Editing a minibinder against a Halomicrobium aspartyl protease

The target is an aspartyl protease from Halomicrobium, possibly a single domain of it.

Target sequence: MADTADDRTVIGRYERVEVTGTTGQQRVTAKIDTGSDRSTIDESVLSAIGETGTVGDVTTRSGSEAETREIVCVCVDLLDVSDGARVVEVDVSDRSAYTGEMLVGADLLAELELLVDVTDDQTTD

Starting binder: MEAILKRLEATNPEPEAQKFIISMVEKHEGGEDHVELLKELREKQKELRAEQKARRAARRAAQ

Predicted complex (target, then binder):
């Protein structure tokens, strides 16, 4: 019996990503978070790359507070992953208090078929 | 919309993906709404991912 080969790419906890919108692109640092169902970009990233059109919104709660986030499509290319760029739905929020201008969640990890090595936690710049 | 299509074309080397992206460029030049084009792109991506998963499963089942 041949050994089962898993050809999925392993990434770390932080990755360099190029996000492309209607008018431009921006390279950002993304935090990889398997615990989030949907990926998120910072408001400044969306402004820099150009609106693609709102496809929905999502409301989240934190304690007694609720936040509604716009959902947009953007093109995402994980620069160290050789599998090409993808169009994905992301929500948009203020990430100024967090590391990285983007959060890569389970949605994008599944789309690109990625595995995460949690011991690889270097920020890449 | 042009920036997205150019990036997809530049980064997706598989012949089936390239052919599909070219068809999206043609639709964009013909005036199709970019929100609808983005939906078509996402559906094609889902199809290609499902095919890749099926190929992986077949490799694991083979000797």
């Amino acid at each position: 019996m041949a050994d089962t080969a898993d050809d999925r790419t392993v990434i770390g906890r932080y990755e360099r990503v190029e996000v492309t919108g209607t008018t431009g692109q921006q390279r950002v640092t993304a935090k990889i978070d398997t615990g989030s169902d949907r990926s998120t970009i910072d408001e400044s990233v969306l402004s820099a790359i150009g609106e693609t059109g709102t496809v929905g919104d999502v409301t989240t709660r934190s304690g007694s507070e609720a936040e509604t986030r716009e959902i947009v499509c953007v093109c995402v290319d994980l620069l160290d992953v050789s599998d090409g760029a993808r169009v994905v739905e992301v929500d948009v929020s203020d990430r100024s208090a967090y590391t990285g201008e983007m959060l890569v969640g389970a949605d994008l990890l599944a789309e690109l078929e990625l595995l995460v090595d949690v011991t690889d936690d270097q920020t890449t710049d | 919309m042009e920036a997205i299509l150019k990036r997809l074309e530049a980064t997706n080397p598989e012949p089936e993906a390239q052919k599909f992206i070219i068809s999206m460029v043609e639709k964009h030049e013909g005036g199709e709404d970019h929100v609808e084009l983005l939906k078509e792109l996402r559906e094609k991506q889902k199809e290609l991912r499902a095919e890749q998963k099926a190929r992986r499963a077949a490799r694991r089942a083979a000797q």

All structures and binding effects here come from computation, and none has been measured.

1. Quick question: does Arg7→Tyr make the binder bind the target better? Prediction: No, it binds far worse. Arg7, in the binder's first helix, forms salt bridges with the target's Glu18 and Asp77 and rests against its Cys75. Tyrosine has no positive charge to offer this acidic pair, a likely reason for the drop, although the variant cannot be placed reliably enough to inspect its contacts. The starting design remains the running best.

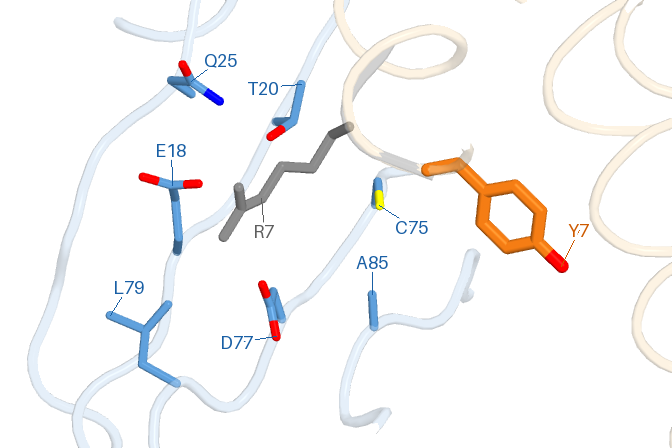
Arg7→Tyr near the target's Glu18, Cys75 and Asp77, with the old side chain gray, the new one orange and target residues blue. These views use one predicted model apiece and draw its polar contacts as dashes; the discussion ignores those that don't recur across predictions.

2. Would one anticipate the variant with Ile4→Val and Thr11→Tyr to bind less well than the running best? Prediction: Yes, much weaker binding is anticipated. In the first helix, Ile4 sits against the target's Thr20, Gly21 and Cys75, while Thr11 touches its Gly84 and hydrogen-bonds to the backbone of its Ala85. Valine may leave a gap, and tyrosine may be too large so near the target's backbone. No dependable pose emerges, and the edits cannot be judged separately. Neither is kept.

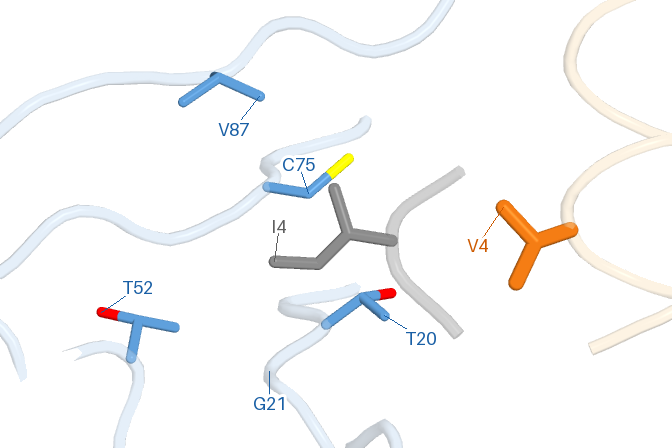
Ile4→Val, laid onto the earlier design's pose, near the target's Thr20, Gly21 and Cys75.

3. Does the variant with Arg7→Phe, Arg42→Glu and Arg60→Glu lose affinity for the target? Prediction: Yes, a great deal is lost. Phenylalanine cannot reproduce Arg7's salt bridges. Arg42, in the binder's third helix, lies on the target's Val87 and pairs with its Glu89, so glutamate there would bring like charges together. Arg60, further along that helix, has no stable contact. The first two edits are plausible causes, but neither is isolated and the bound arrangement is uncertain. All three are dropped.

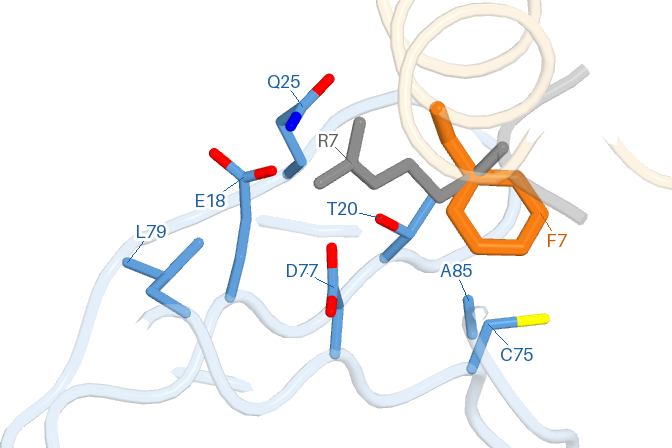
Arg7→Phe near the target's Glu18, Cys75 and Asp77.

4. Does the binder bind the target better with Pro13→Lys? Prediction: Yes, better. Position 13 lies in the loop after the binder's first helix, and neither residue keeps in contact with the target. Elsewhere, the binder's Val35 now meets the target's Gly53, and its Arg42 meets the target's Val88. Removing proline's backbone constraint may let the helices settle differently. The edit is carried forward in a new running best.

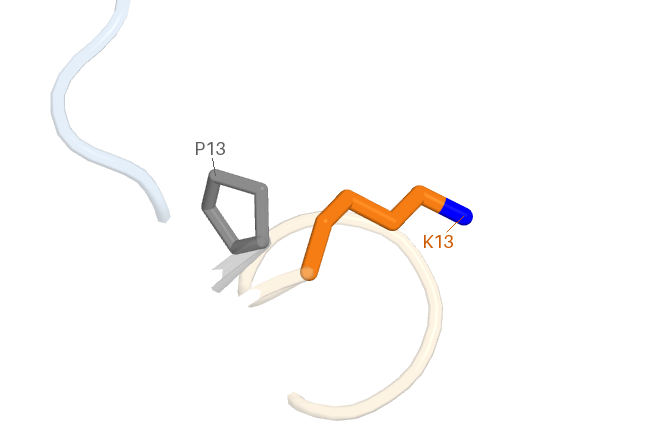
Pro13→Lys, with no target residue close enough to be drawn.

5. Quick question: does Leu5→Phe improve binding? Prediction: Yes, binding goes up. This first-helix position has no lasting target contact before or after. New contacts appear elsewhere, between the binder's Met1, Lys46 and Lys53 and the target's Thr22, Glu111 and Asp7, respectively. The larger side chain may adjust the binder's internal packing, an indirect effect. Phe5 joins the running best.

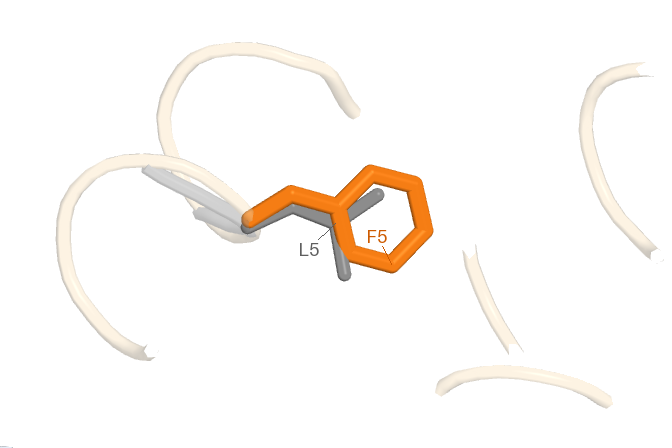
Leu5→Phe, with no target residue near enough to appear.

6. Would one anticipate weaker binding from Ala3→Tyr, Leu8→Glu and Thr11→Ser together? Prediction: Yes, far weaker binding is anticipated. All three lie in the binder's first helix. Ala3 fits against the target's Thr23 and Gly24, Leu8 covers its Cys75, Ala85 and Val87, and Thr11 meets its Gly84 and Ala85. Burying glutamate on Leu8's nonpolar patch would probably be costly, but tyrosine's bulk or serine's missing methyl group could also matter. No trustworthy pose is available to help decide, and the edits are discarded.

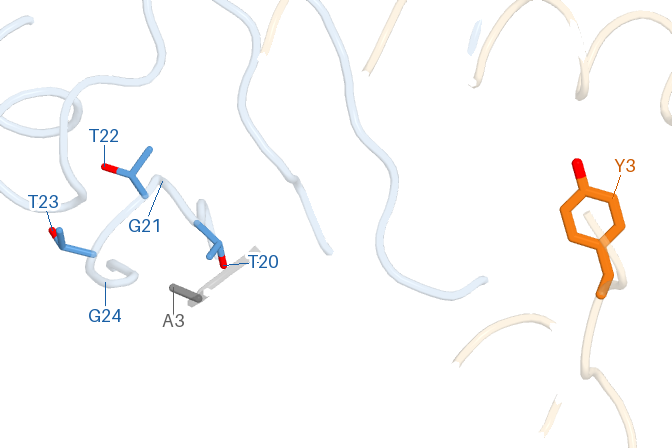
Ala3→Tyr, laid onto the earlier design's pose, near the target's Thr22, Thr23 and Gly24.

7. Does the Lys39→Leu variant lose affinity for the target? Prediction: No, affinity is about the same. Lys39, in the binder's third helix, leans on the target's Val55. Leucine only grazes the target's Val55, Cys73 and Glu89. Lysine has no salt bridge to lose here, and leucine gains little nonpolar contact, which may explain the even trade. The running best keeps Lys39.

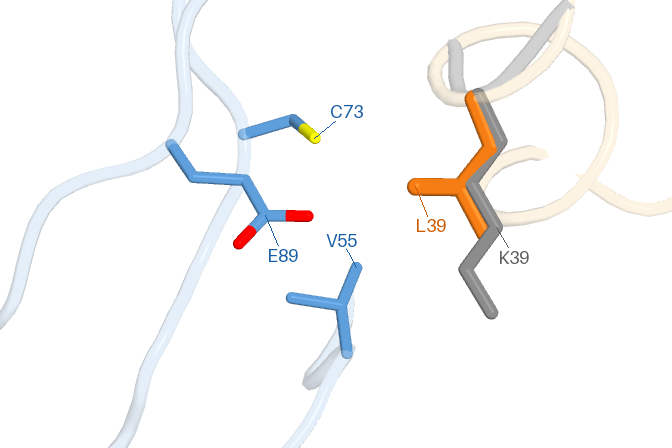
Lys39→Leu near the target's Val55, Cys73 and Glu89.

8. Does the binder bind the target better with Arg42→Ser? Prediction: No, worse. The binder's Arg42 stretches across the target's Val87, Val88 and Glu89 and forms salt bridges with its Glu89 and Glu111. Serine touches only Val87, hydrogen-bonding to its backbone. The binder's Lys53 also loses its contact with the target's Asp7 and its salt bridge with Glu113. The new hydrogen bond seems a poor substitute for arginine's reach and charge, and Arg42 stays.

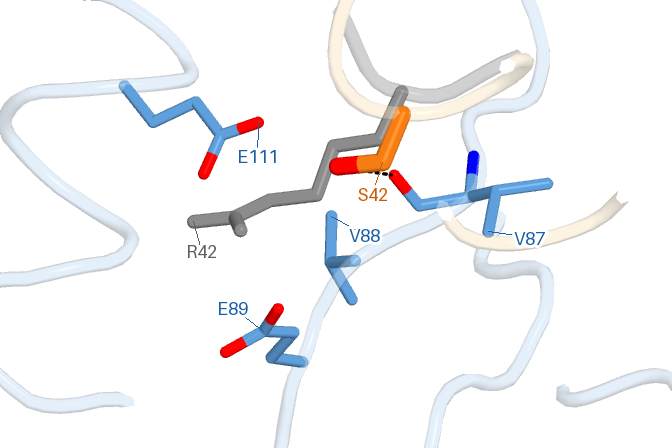
Arg42→Ser near the target's Val87, Val88, Glu89 and Glu111.

9. Quick question: do Glu9→Leu and Glu36→Thr make the binder bind better? Prediction: Yes, binding goes up. Positions 9 and 36, in the binder's first and third helices, make no consistent target contact in either form, so the contacts do not explain the gain. Shedding two negative charges might suit a target surface rich in acidic residues, but neither edit can be credited alone. Both enter the running best.

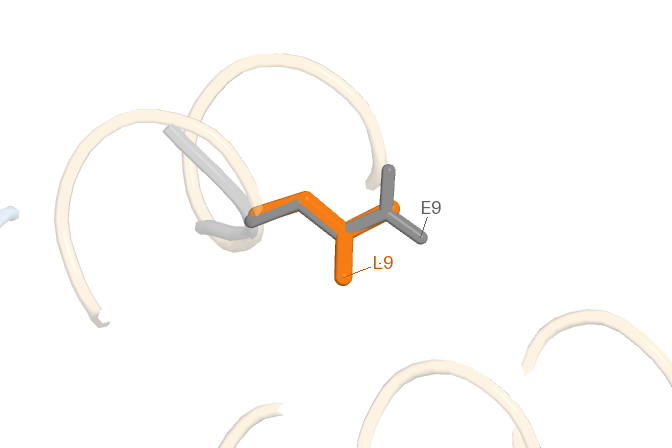
Glu9→Leu, with no target residue within drawing range.

10. Would one anticipate Lys39→Leu, made on this updated binder, to weaken binding? Prediction: No, comparable binding is anticipated. Again the binder's lysine rests on the target's Val55, while leucine just brushes Val55, Cys73 and Glu89. The repeat suggests that this position tolerates either side chain. The running best is unchanged.

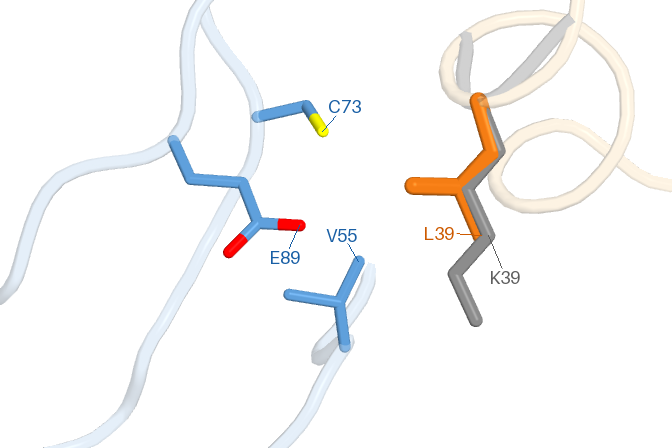
Lys39→Leu beside the target's Val55, Cys73 and Glu89.

11. Does the Val35→Phe variant lose affinity for the target? Prediction: Yes, the loss is large. Val35, early in the binder's third helix, nestles against the target's Gly53 and Val55, whereas phenylalanine retains only Val55. The binder's Lys39 loses its own contact with Val55, and its Gln45 gives up a hydrogen bond to the backbone of the target's Ala85 while coming to rest on Val87. The ring probably needs more room than the site offers and nudges the helix aside. Val35 is retained.

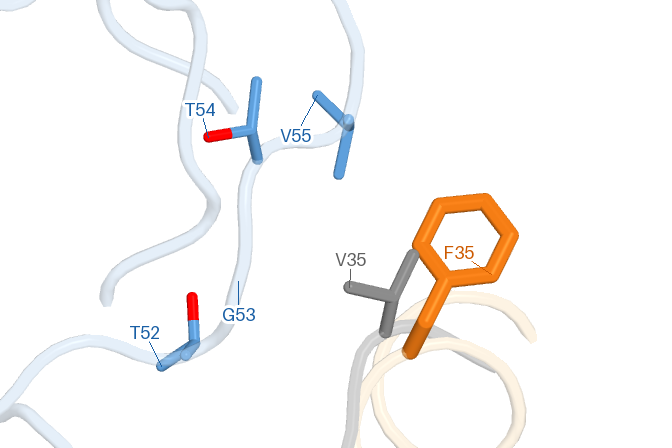
Val35→Phe near the target's Thr52, Gly53, Thr54 and Val55.

12. Does the binder bind the target better with Arg42→Gly and Gln45→Glu? Prediction: No, far worse. Glycine loses Arg42's salt bridges with the target's Glu89 and Glu111 and scarcely reaches its Val87. One helical turn along, the binder's Gln45 hydrogen-bonds to the backbone of the target's Ala85 and Val87. Glutamate still touches the target's Arg86, but loses both bonds and puts a negative charge near its Glu111. Unlike glutamine, charged glutamate cannot donate a side-chain hydrogen bond, and glycine tends to loosen helices. Both edits may contribute, and neither is kept.

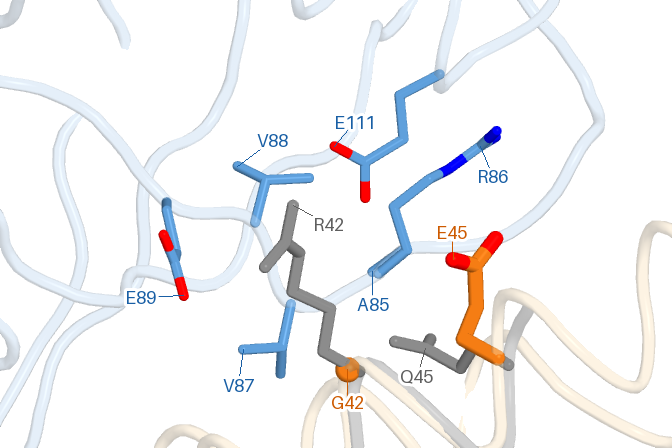
Gln45→Glu and Arg42→Gly near the target's Ala85, Arg86, Val87, Glu89 and Glu111.

13. Quick question: do Arg7→Tyr and Arg49→Tyr improve binding? Prediction: No, the candidate binds worse. The binder's Tyr7 touches the target's Glu18, Asp77 and Ala85, with hydrogen bonds to the two acids replacing the salt bridges. In the third helix, Tyr49 keeps Arg49's contact with the target's Arg86 and removes a like-charge pairing there, but likewise trades a salt bridge with the target's Glu113 for a hydrogen bond. The binder's Gln45 also loses its bond to the target's Ala85 and gains contact with Val87. Neutral hydrogen bonds seem not to repay the lost charge pairs, though each edit's share is unknown. Both arginines stay.

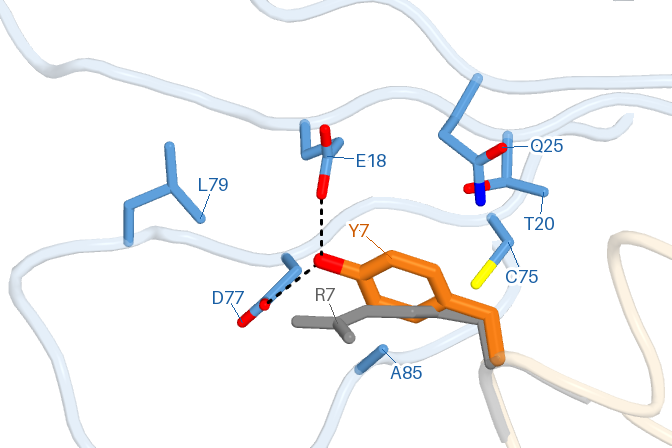
Arg7→Tyr beside the target's Glu18, Asp77 and Ala85.

14. Would one anticipate the variant with Arg7→Lys and Arg42→Ser to bind less well than the running best? Prediction: No, comparable binding is anticipated. The binder's Lys7 preserves the salt bridges with the target's Glu18 and Asp77 and adds close contact with its Cys75, Asp77 and Ala85. Ser42 again gives up arginine's salt bridges and meets only the target's Val87. Since serine alone lowered predicted binding on an earlier binder, lysine may be offsetting a loss, although the backgrounds differ. Neither edit is adopted from this candidate.

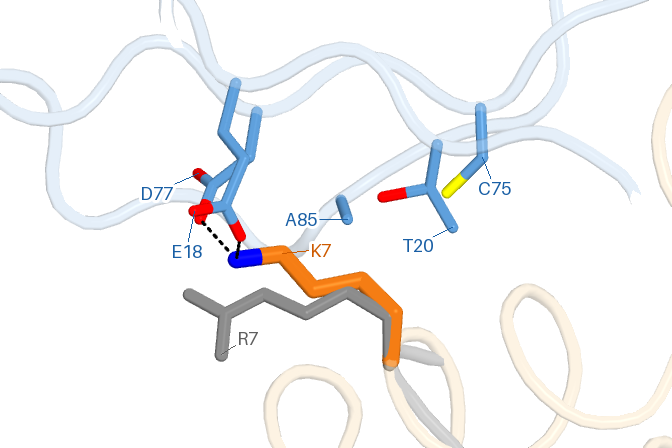
Arg7→Lys near the target's Glu18, Cys75, Asp77 and Ala85.

15. Does the variant with Leu8→Arg, Arg42→Tyr and Arg49→Trp lose affinity? Prediction: Yes, a great deal. The first edit puts a charge where the binder's Leu8 covers the target's nonpolar Cys75, Ala85 and Val87. The others replace arginines that pair with the target's Glu89, Glu111 and Glu113 with bulky, uncharged rings. Any of these could be responsible, and the modelled pose is too uncertain to interpret. The running best stands.

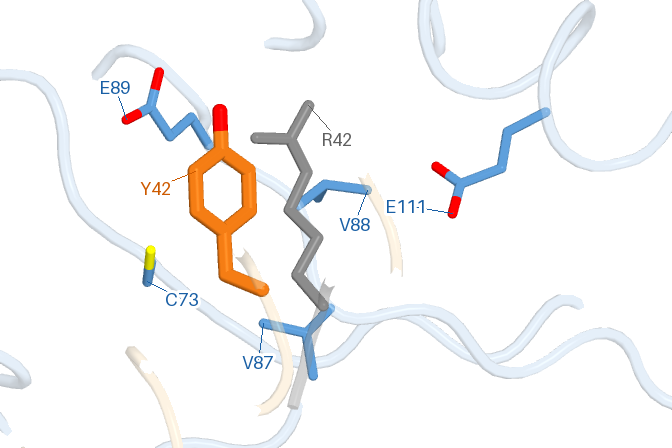
Arg42→Tyr near the target's Val87, Val88, Glu89 and Glu111.

16. Does the binder bind the target better with Arg7→Lys, Phe20→Met and Lys39→Leu? Prediction: Yes, better. The binder's Lys7 holds both salt bridges with the target's Glu18 and Asp77 while fitting against its Thr20, Cys75, Asp77 and Ala85. Position 20, in the binder's second helix, has no regular target contact with either side chain, and Leu39 rests on the target's Val55 as lysine did. The binder's Asn12 gains contact with the target's Gly84. Lysine's snugger fit is a plausible contributor, particularly as Lys39→Leu alone changed little, but its effect is not separated from that of Met20. All three edits are carried forward.

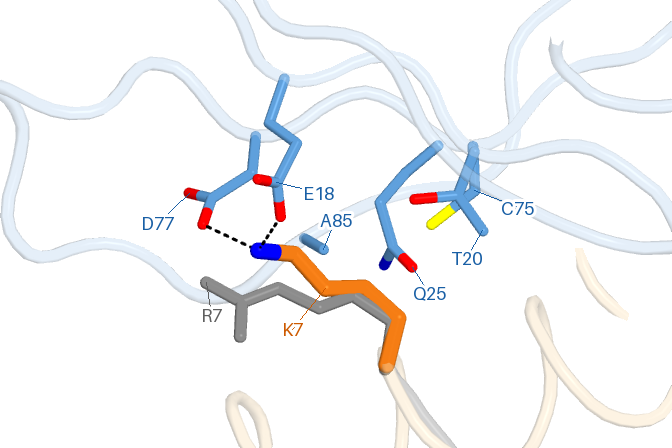
Arg7→Lys beside the target's Glu18, Thr20, Cys75, Asp77 and Ala85.

Candidate 16 is the best design overall, with a confidently modelled interface and predicted binding far better than the start's. It carries Leu5→Phe, Arg7→Lys, Glu9→Leu, Pro13→Lys, Phe20→Met, Glu36→Thr and Lys39→Leu.

Final binder: MEAIFKKLLATNKEPEAQKMIISMVEKHEGGEDHVTLLLELREKQKELRAEQKARRAARRAAQ

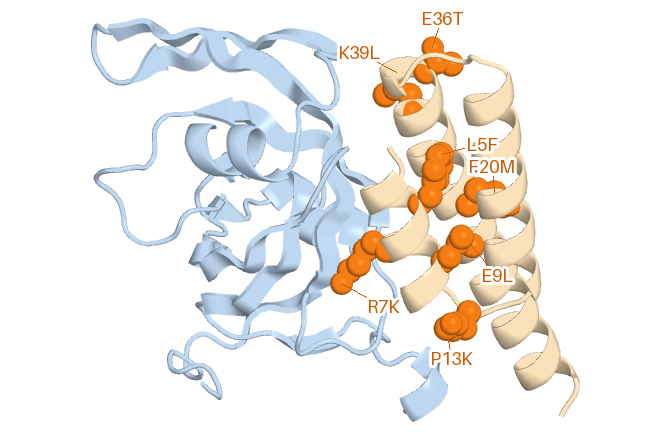
The whole final complex, with the target pale blue, the binder pale orange and side chains that differ from the start as orange spheres.

For this target, the predictions favor a nonpolar center flanked by positive charges. The binder's Ile4, Leu8, Leu38 and Leu41 cover the target's surface around Cys75 and Val87. Binder position 7 is best served by a positive side chain facing the target's Glu18 and Asp77, with lysine in the best design, and position 42 by arginine reaching the target's Glu89 and Glu111. The binder's Thr11, Asn12 and Gln45 supply hydrogen bonds to the target's backbone at Ala85, and Gln45 also at Val87. Position 35 favors compact valine, while position 39 accepts lysine or leucine. Edits away from the interface can also improve predicted binding.

The predictions argue against aromatic rings at binder positions 7 and 35 and against shortening Arg42. Charges at position 8, acids at 42 or 45, and large rings at 3, 11, 42 or 49 also look unfavorable, though these appear only in combination with other edits.